# Mutations in a minibinder against a Knoellia Lrp/AsnC regulator

A helical phenylalanine of the target met the starting binder in two ways, offering its ring to hydrophobic side chains and its backbone to a hydrogen bond. The target was an Lrp/AsnC family transcriptional regulator from an unclassified Knoellia, possibly a single domain of it. The binder had 78 residues and approached the site with two strands, the adjoining loops and its second helix.

Target sequence: MAPDLRSDKTDDLILGSLSADGRRSFASIGLEVGLSTAAVKRRVDRLRRAGVITGFTVLIDQKRLGRPIEALVELHTDGVLGVDRLRRALGPIAEIVEAVTVTGDADTIVRLVAADTDRLEAAVQALRAIPSVRKTETNIVLSHLVTRSATAF

Starting binder sequence: SARIERVRARLERQVARAIAEAGFTDDEVLPFIHFQVVGGRVRSVKVNLLFNENTPESEAARARGSQLAADAFAELQR

Structure prediction before any mutation:
Amino acid sequence: MAPDLRSDKTDDLILGSLSADGRRSFASIGLEVGLSTAAVKRRVDRLRRAGVITGFTVLIDQKRLGRPIEALVELHTDGVLGVDRLRRALGPIAEIVEAVTVTGDADTIVRLVAADTDRLEAAVQALRAIPSVRKTETNIVLSHLVTRSATAF
Amino acid sequence: SARIERVRARLERQVARAIAEAGFTDDEVLPFIHFQVVGGRVRSVKVNLLFNENTPESEAARARGSQLAADAFAELQR
Repeated sequence: MAPDLRSDKTDDLILGSLSADGRRSFASIGLEVGLSTAAVKRRVDRLRRAGVITGFTVLIDQKRLGRPIEALVELHTDGVLGVDRLRRALGPIAEIVEAVTVTGDADTIVRLVAADTDRLEAAVQALRAIPSVRKTETNIVLSHLVTRSATAF
Repeated sequence: SARIERVRARLERQVARAIAEAGFTDDEVLPFIHFQVVGGRVRSVKVNLLFNENTPESEAARARGSQLAADAFAELQR
């Protein structure tokens, strides 16, 4: 059984530093977290080998890219459609930045970004056109109260 | 696919050689090599290098790694 990474506070601090700036040197991270350069490197290497760190990407401000409207759309789908068919149906919808299957009343939650309400409406209508989708519920995101560094999807 | 895995293995060797030729030891750098595959097609190839210190030499090595990634990507598009 793999170690419980939740209990390792030092690894979490290192991951946070790299999530904020993936170009940081091991020495600079070491100054921040109180470790030698070699100790930081050993921990990052272990996280790489374990598959915890898979790559690096940019953080994107969607408003400045011209897509200021963010929405969460709940999908209620019939239970016979497989995840692969849903994945294929969702793929062409450019406004989707994330889609996950969930427990609870809805079956899928989709996060959209759109340039305006016409584009949002078109994206929601594309979701409704998926044969397995029986109902949608759209919630416009008003404020982000807590945001922590996460990988881009 | 077997082709993607062959290119990945070669890229790994090319990056290791470029690092050594730039004068870095295994103690000074960690390479991250990522192939993004969607629907059986390679969408991107990325090489990122993390160093003990950021220097003009590490920036040059980073640029060489990026070129090797671009070459691998181009090969997989043919």

All structures and binding effects reported here were computed, and none was measured. Each candidate was made from the running best, initially the starting design, and compared with it.

(1) Mutation p.Leu30Gln altered the binder's first strand, where Leu30 lay against target Phe26, Lys41, Val44 and Asp45. The variant was annotated in the prediction as strongly affinity-lowering and was dropped. No reliable bound arrangement emerged, so the glutamine's contacts could not be assigned. A polar amide was probably a poor partner for the nonpolar surface of target Phe26 and Val44, where it would shed water without gaining hydrogen bonds in return.

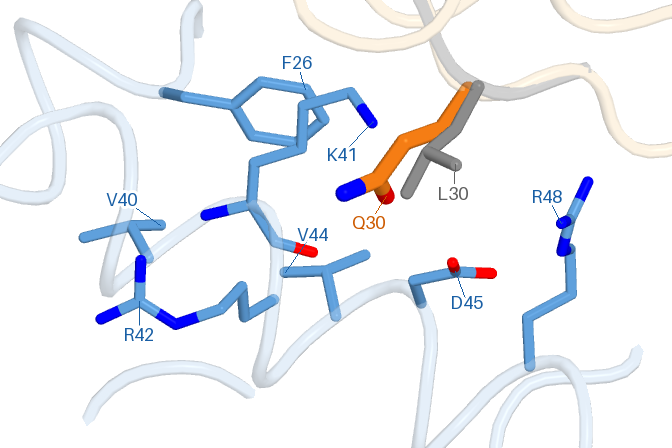
Mutation p.Leu30Gln is laid onto the earlier design's pose, with the old side chain in gray, the new one in orange, and target Phe26, Lys41, Val44, Asp45 and their neighbors in blue. Each close-up shows one of several predicted models, with close polar atoms joined by dashes; the text goes by what most predictions agree on, which may be fewer bonds.

(2) Mutation p.Leu30Phe placed an aromatic ring at the same position, replacing the leucine that touched target Phe26, Lys41, Val44 and Asp45. It appeared to leave predicted affinity for the target far lower, and the starting design was retained. The binder could not be placed with confidence. Hydrophobicity alone was evidently insufficient here, perhaps because a broad, rigid ring did not fit the space that held leucine.

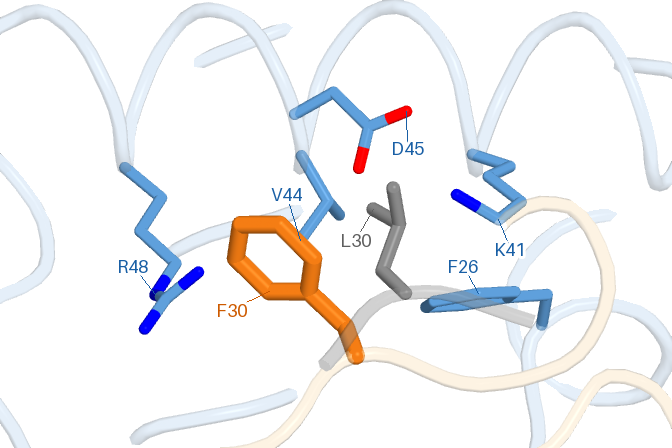
Mutation p.Leu30Phe is shown with target Phe26, Lys41, Val44, Asp45 and Arg48.

(3) Mutation p.Phe32Tyr added a hydroxyl to a ring on the binder's first strand that rested against target Val44, Arg48, Ile53 and Phe56. It was expected to weaken the complex greatly and was not kept. The model gave no trustworthy binding mode. The largely nonpolar surroundings may have offered the hydroxyl neither room nor a hydrogen-bonding partner.

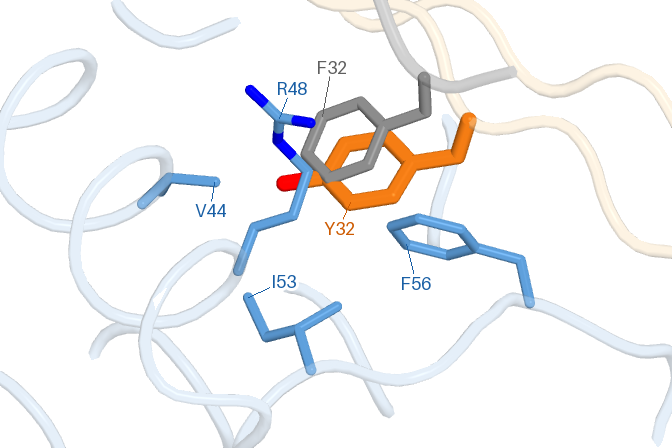
Mutation p.Phe32Tyr is shown with target Val44, Arg48, Ile53 and Phe56.

(4) Mutation p.Arg62Trp changed the binder's second helix, where Arg62 held its positive charge close to that of target Arg23. For this variant, predicted affinity rose, and it became the running best. Trp62 lay against target Arg23. Elsewhere, binder Asn48 gained a hydrogen bond to the backbone of target Gly22, and binder Leu50 exchanged its contact with target Phe56 for contacts with Leu18 and Arg23. The likely explanation was that a charge repulsion had given way to an aromatic surface, which generally pairs well with arginine, although the neighboring adjustments may also have contributed.

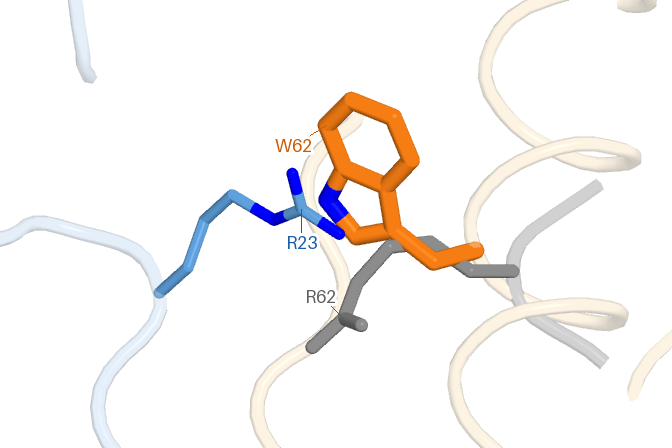
Mutation p.Arg62Trp is shown beside target Arg23.

(5) Through p.Glu59Ile, the binder was modified at a second-helix glutamate that formed a salt bridge with target Arg23. Its computed affinity fell, and the glutamate was retained. Ile59 only grazed the arginine. The loss probably arose because a short, branched hydrocarbon supplied no opposite charge and too little packing to make up for the salt bridge.

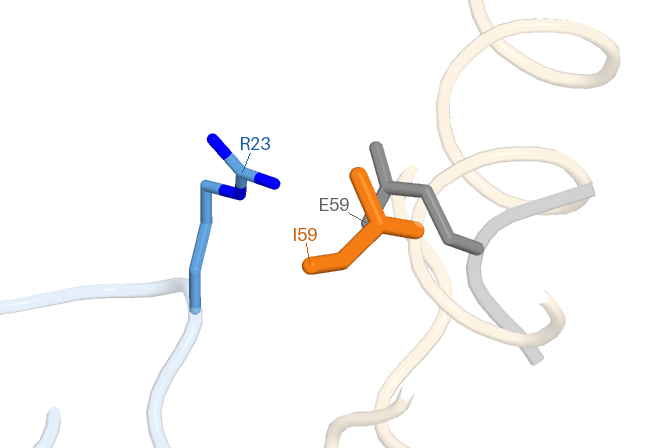
Mutation p.Glu59Ile is shown beside target Arg23.

(6) Mutation p.Asp27Glu lengthened an acidic binder loop residue that made only marginal contact with target Lys41. For binding to the target, it was predicted to be roughly neutral, and the running best did not change. Glu27 remained at the fringe of the lysine. With the charge conserved and no closer contact formed, the extra methylene apparently mattered little.

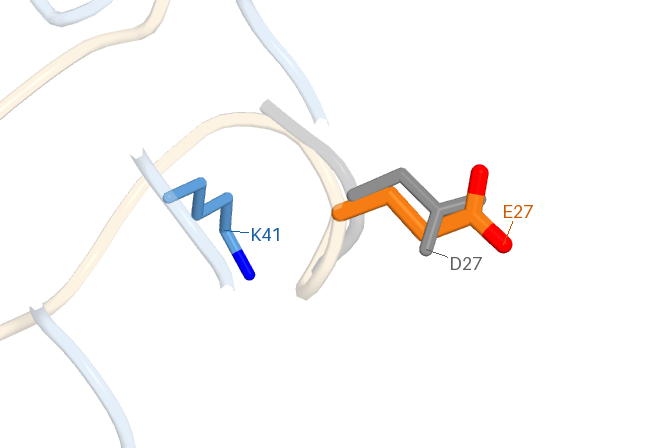
Mutation p.Asp27Glu is shown with target Lys41.

(7) Mutation p.Phe32Met substituted a flexible chain for the binder ring seated among target Val44, Arg48, Ile53 and Phe56. The variant was annotated by computation as sharply affinity-lowering and was discarded. No dependable complex was obtained. Because methionine is also hydrophobic, the result suggested that this patch needed the flat shape and bulk of phenylalanine as well as its nonpolar character.

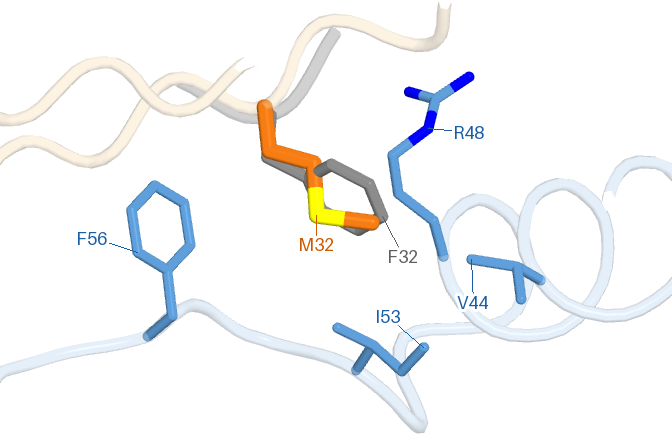
Mutation p.Phe32Met is shown among target Val44, Arg48, Ile53 and Phe56.

(8) Mutation p.Asp27Tyr put an uncharged aromatic residue in place of the binder loop aspartate that brushed target Lys41. It seemed to leave modelled affinity lower, so Asp27 stayed. Tyr27 touched the lysine just as lightly, and the contacts alone did not explain the decline. Since glutamate had been tolerated, a negative charge here may have provided a longer-range attraction to the target's basic residues.

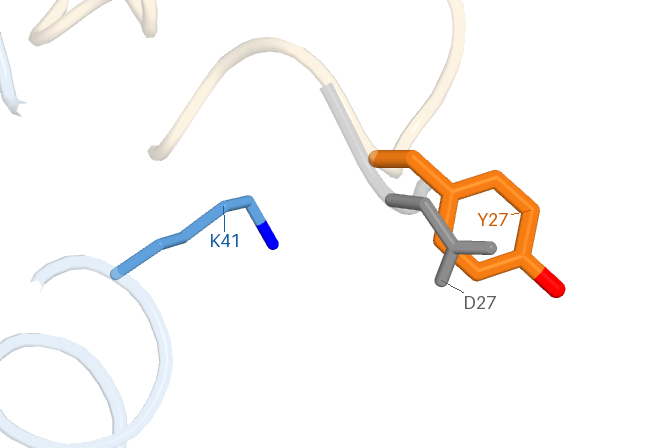
Mutation p.Asp27Tyr is shown with target Lys41.

(9) Candidate p.Leu30Trp/p.Asn52Met changed two binder positions. In the running best, Leu30 contacted target Phe26, Val44, Asp45 and Arg48, while loop residue Asn52 leaned on target Thr37 and shared a backbone-to-backbone hydrogen bond with Ala27. The pair was expected to weaken the complex severely, and neither mutation was carried forward. The binder's position became too uncertain for contacts to be read. An oversized ring at position 30 would be consistent with the phenylalanine result, but the effect of p.Asn52Met could not be separated from it.

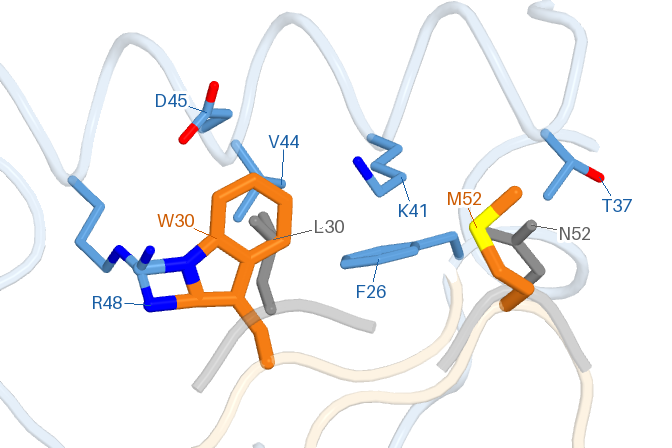
Mutations p.Leu30Trp/p.Asn52Met are shown with target Phe26, Thr37, Lys41, Val44, Asp45 and Arg48.

(10) Mutation p.Arg43Glu reversed a charge on the binder's second strand, at a residue with no persistent target contact. Relative to the running best, predicted affinity rose, and the mutation was carried forward alongside p.Arg62Trp. Glu43 formed no lasting contact either, so direct interactions did not account for the gain. A more negative binder may have better suited this arginine-rich site, or the mutation may have favored the binder's own fold.

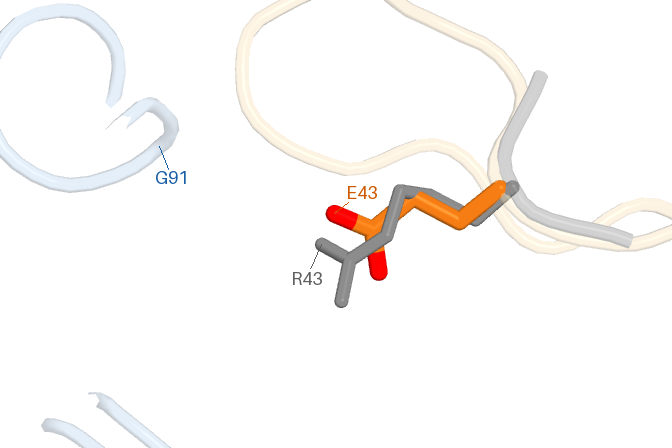
Mutation p.Arg43Glu is shown with target Gly91.

(11) With p.Leu50Met, the binder was modified on its second strand, where Leu50 nestled against target Leu18, Arg23 and Phe26. Its expected affinity fell, and leucine was kept. Met50 still reached target Leu18 and Phe26 but touched Phe56 instead of Arg23, and binder Asn48 lost its hydrogen bond to the backbone of target Gly22. The longer, more flexible side chain may have loosened the binder's hold on the target loop containing Gly22 and Arg23.

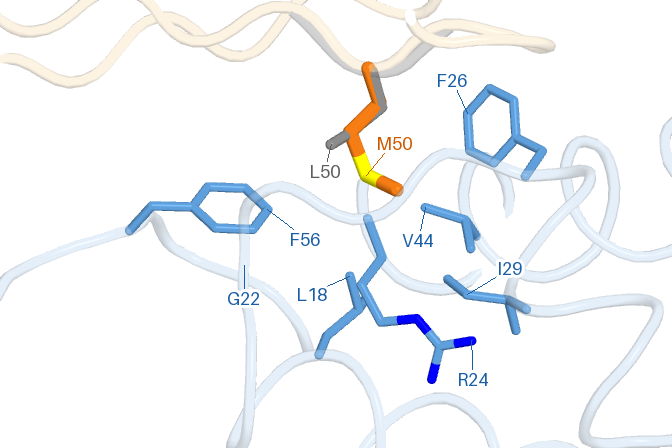
Mutation p.Leu50Met is shown with nearby target residues, including Leu18, Gly22, Phe26 and Phe56.

(12) Mutation p.Gln36Glu introduced a negative charge on the binder's first strand, where the glutamine did not consistently touch the target. For binding, it was computed to be about neutral and was not adopted. Glu36 likewise found no regular partner. This suggested that added negative charge was not helpful everywhere, and that any electrostatic benefit at position 43 depended on location or on removing the arginine.

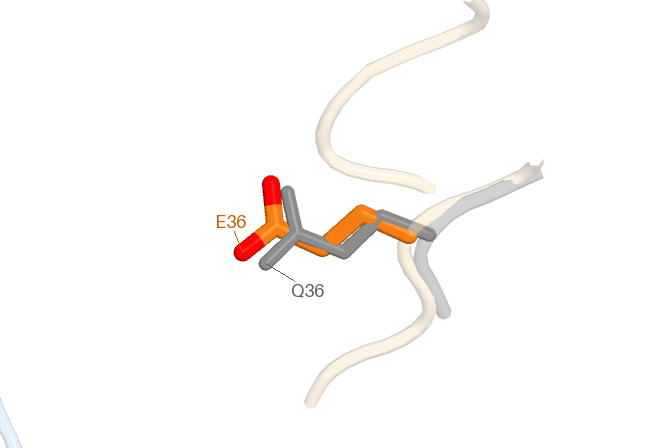
Mutation p.Gln36Glu is shown with no target residue near enough to be drawn.

(13) Candidate p.Ala22Gly/p.Leu30Ile combined a mutation in the binder's first helix, where Ala22 had no sustained target contact, with one at Leu30, which then touched target Phe26, Lys41, Val44 and Asp45. The variant was annotated in the prediction as affinity-enhancing and became the running best with both mutations. Binder Gly22 stayed out of regular contact. Ile30 kept the leucine's partners and also reached target Arg48, while binder Pro31 lost its backbone hydrogen bond to that arginine. Isoleucine plausibly fitted because it retained the size and aliphatic character of leucine, and its branching suits a strand. Neither mutation was tested alone, however, so the gain could be credited only to the pair.

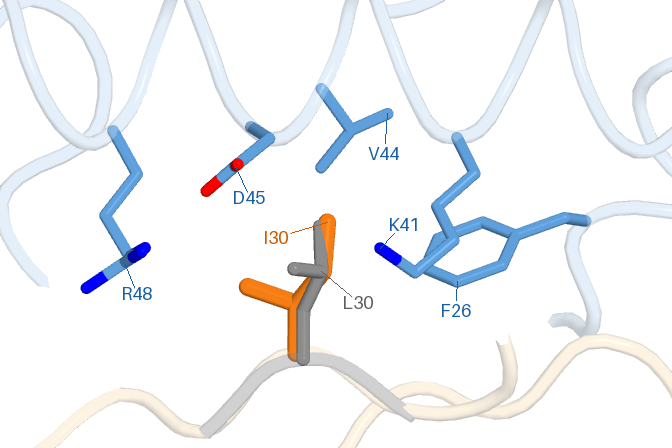
Mutation p.Leu30Ile is shown with target Phe26, Lys41, Val44, Asp45 and Arg48.

(14) Mutation p.Asn48Phe replaced an asparagine on the binder's second strand that hydrogen-bonded to the backbone of target Gly22 and lay against target Phe56. It appeared to leave predicted affinity lower and was set aside. Phe48 maintained contact with Phe56 but lacked the hydrogen bond, and binder Leu50 shifted from target Arg23 to Phe56. As with p.Leu50Met, additional contact with Phe56 seemed not to compensate for reduced engagement of the target loop.

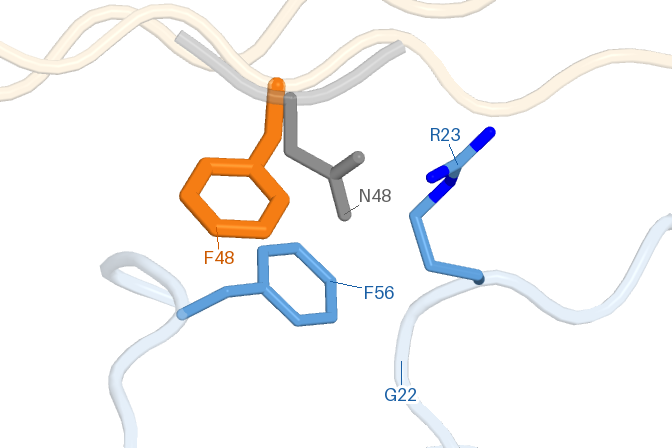
Mutation p.Asn48Phe is shown with target Gly22, Arg23 and Phe56.

(15) Mutation p.Phe32Gln placed an amide where the binder's ring met target Val44, Arg48, Ile53 and Phe56. It was expected to weaken the complex greatly, and the running best stood. No credible placement of the binder was found. Glutamine gave up both ring shape and hydrophobicity, and together with the tyrosine and methionine results this pointed to a close fit for phenylalanine.

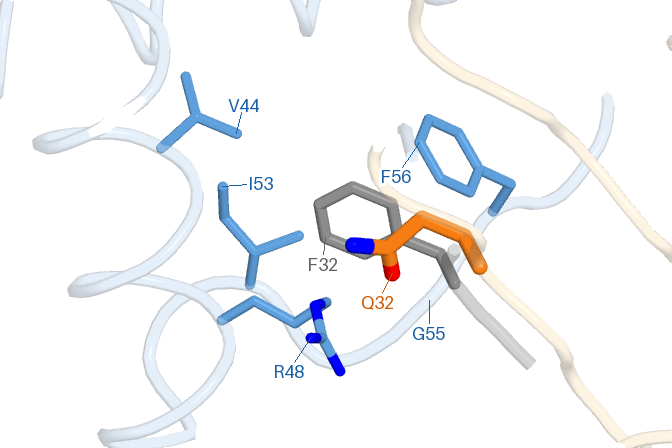
Mutation p.Phe32Gln is shown with target Val44, Arg48, Ile53, Gly55 and Phe56.

(16) Candidate p.Lys46Tyr/p.Glu59Trp exchanged two charged binder residues for aromatic ones. Lys46, on the second strand, had hydrogen-bonded to target Thr57, and Glu59 had formed the salt bridge with target Arg23. For this variant, modelled affinity fell relative to the running best, and neither mutation was retained. Tyr46 rested on target Phe56 and Trp59 on target Arg23. The new packing was apparently worth less than the polar interactions it replaced. Loss of the salt bridge would agree with the p.Glu59Ile result, although the share of each mutation remained unresolved.

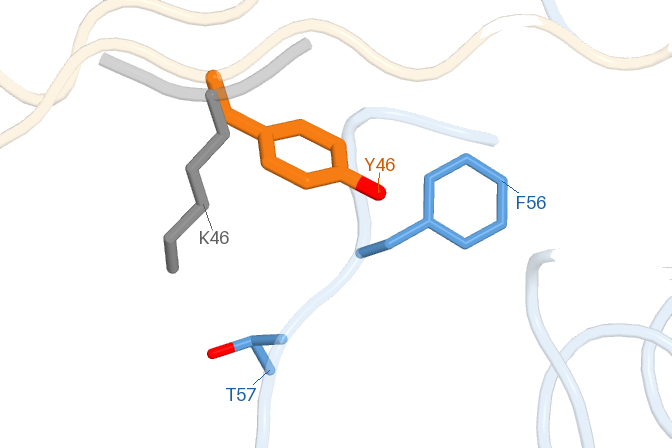
Mutation p.Lys46Tyr is shown with target Phe56 and Thr57.

The best design overall was candidate 13, which carried p.Ala22Gly/p.Leu30Ile/p.Arg43Glu/p.Arg62Trp. It was predicted to bind far better than the starting design, and its interface was modelled with confidence.

Final binder sequence: SARIERVRARLERQVARAIAEGGFTDDEVIPFIHFQVVGGRVESVKVNLLFNENTPESEAAWARGSQLAADAFAELQR

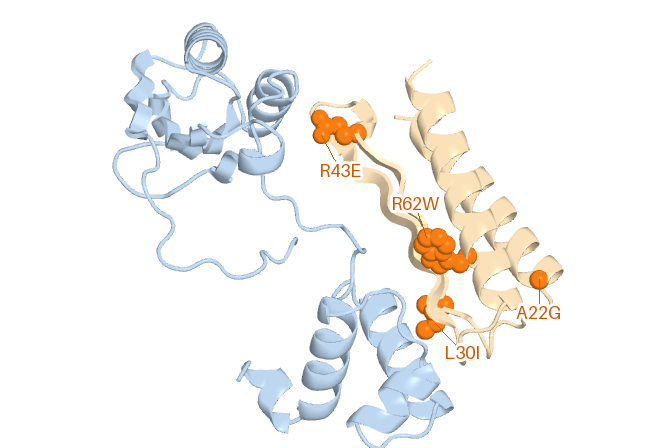
The whole final complex is shown with the target in pale blue, the binder in pale orange and the side chains that differ from the start as orange spheres.

Taken together, the predictions favored closely fitted hydrophobic side chains on the binder's strands. Position 30 called for a medium-sized aliphatic residue, isoleucine or leucine, against target Phe26 and the helix bearing Val44. Position 32 called for phenylalanine against target Val44, Arg48, Ile53 and Phe56. At position 50, leucine was preferred to methionine for contact with target Leu18, Arg23 and Phe26.

Around this core, the predictions favored a firm hold on the target's Arg23 loop, with binder Glu59 supplying the opposite charge, Trp62 an aromatic face and Asn48 a hydrogen bond to the backbone of target Gly22. In the final model, binder Phe51 and Asn52 also paired through their backbones with the target's Phe26 and Ala27 segment. Binder Asn54 bonded to the backbone of target Arg23, binder Lys46 to target Thr57, and the backbone of binder Asp26 to target Lys41, though none of these further bonds was tested in isolation. At the periphery, acidic residues were favored at binder positions 27 and 43, for reasons the contacts did not reveal.

The predictions argued against glutamine or aromatic bulk at binder position 30, against even conservative replacement of Phe32, and against a positive charge beside target Arg23. They also disfavored trading an established salt bridge or side-chain hydrogen bond for hydrophobic contact.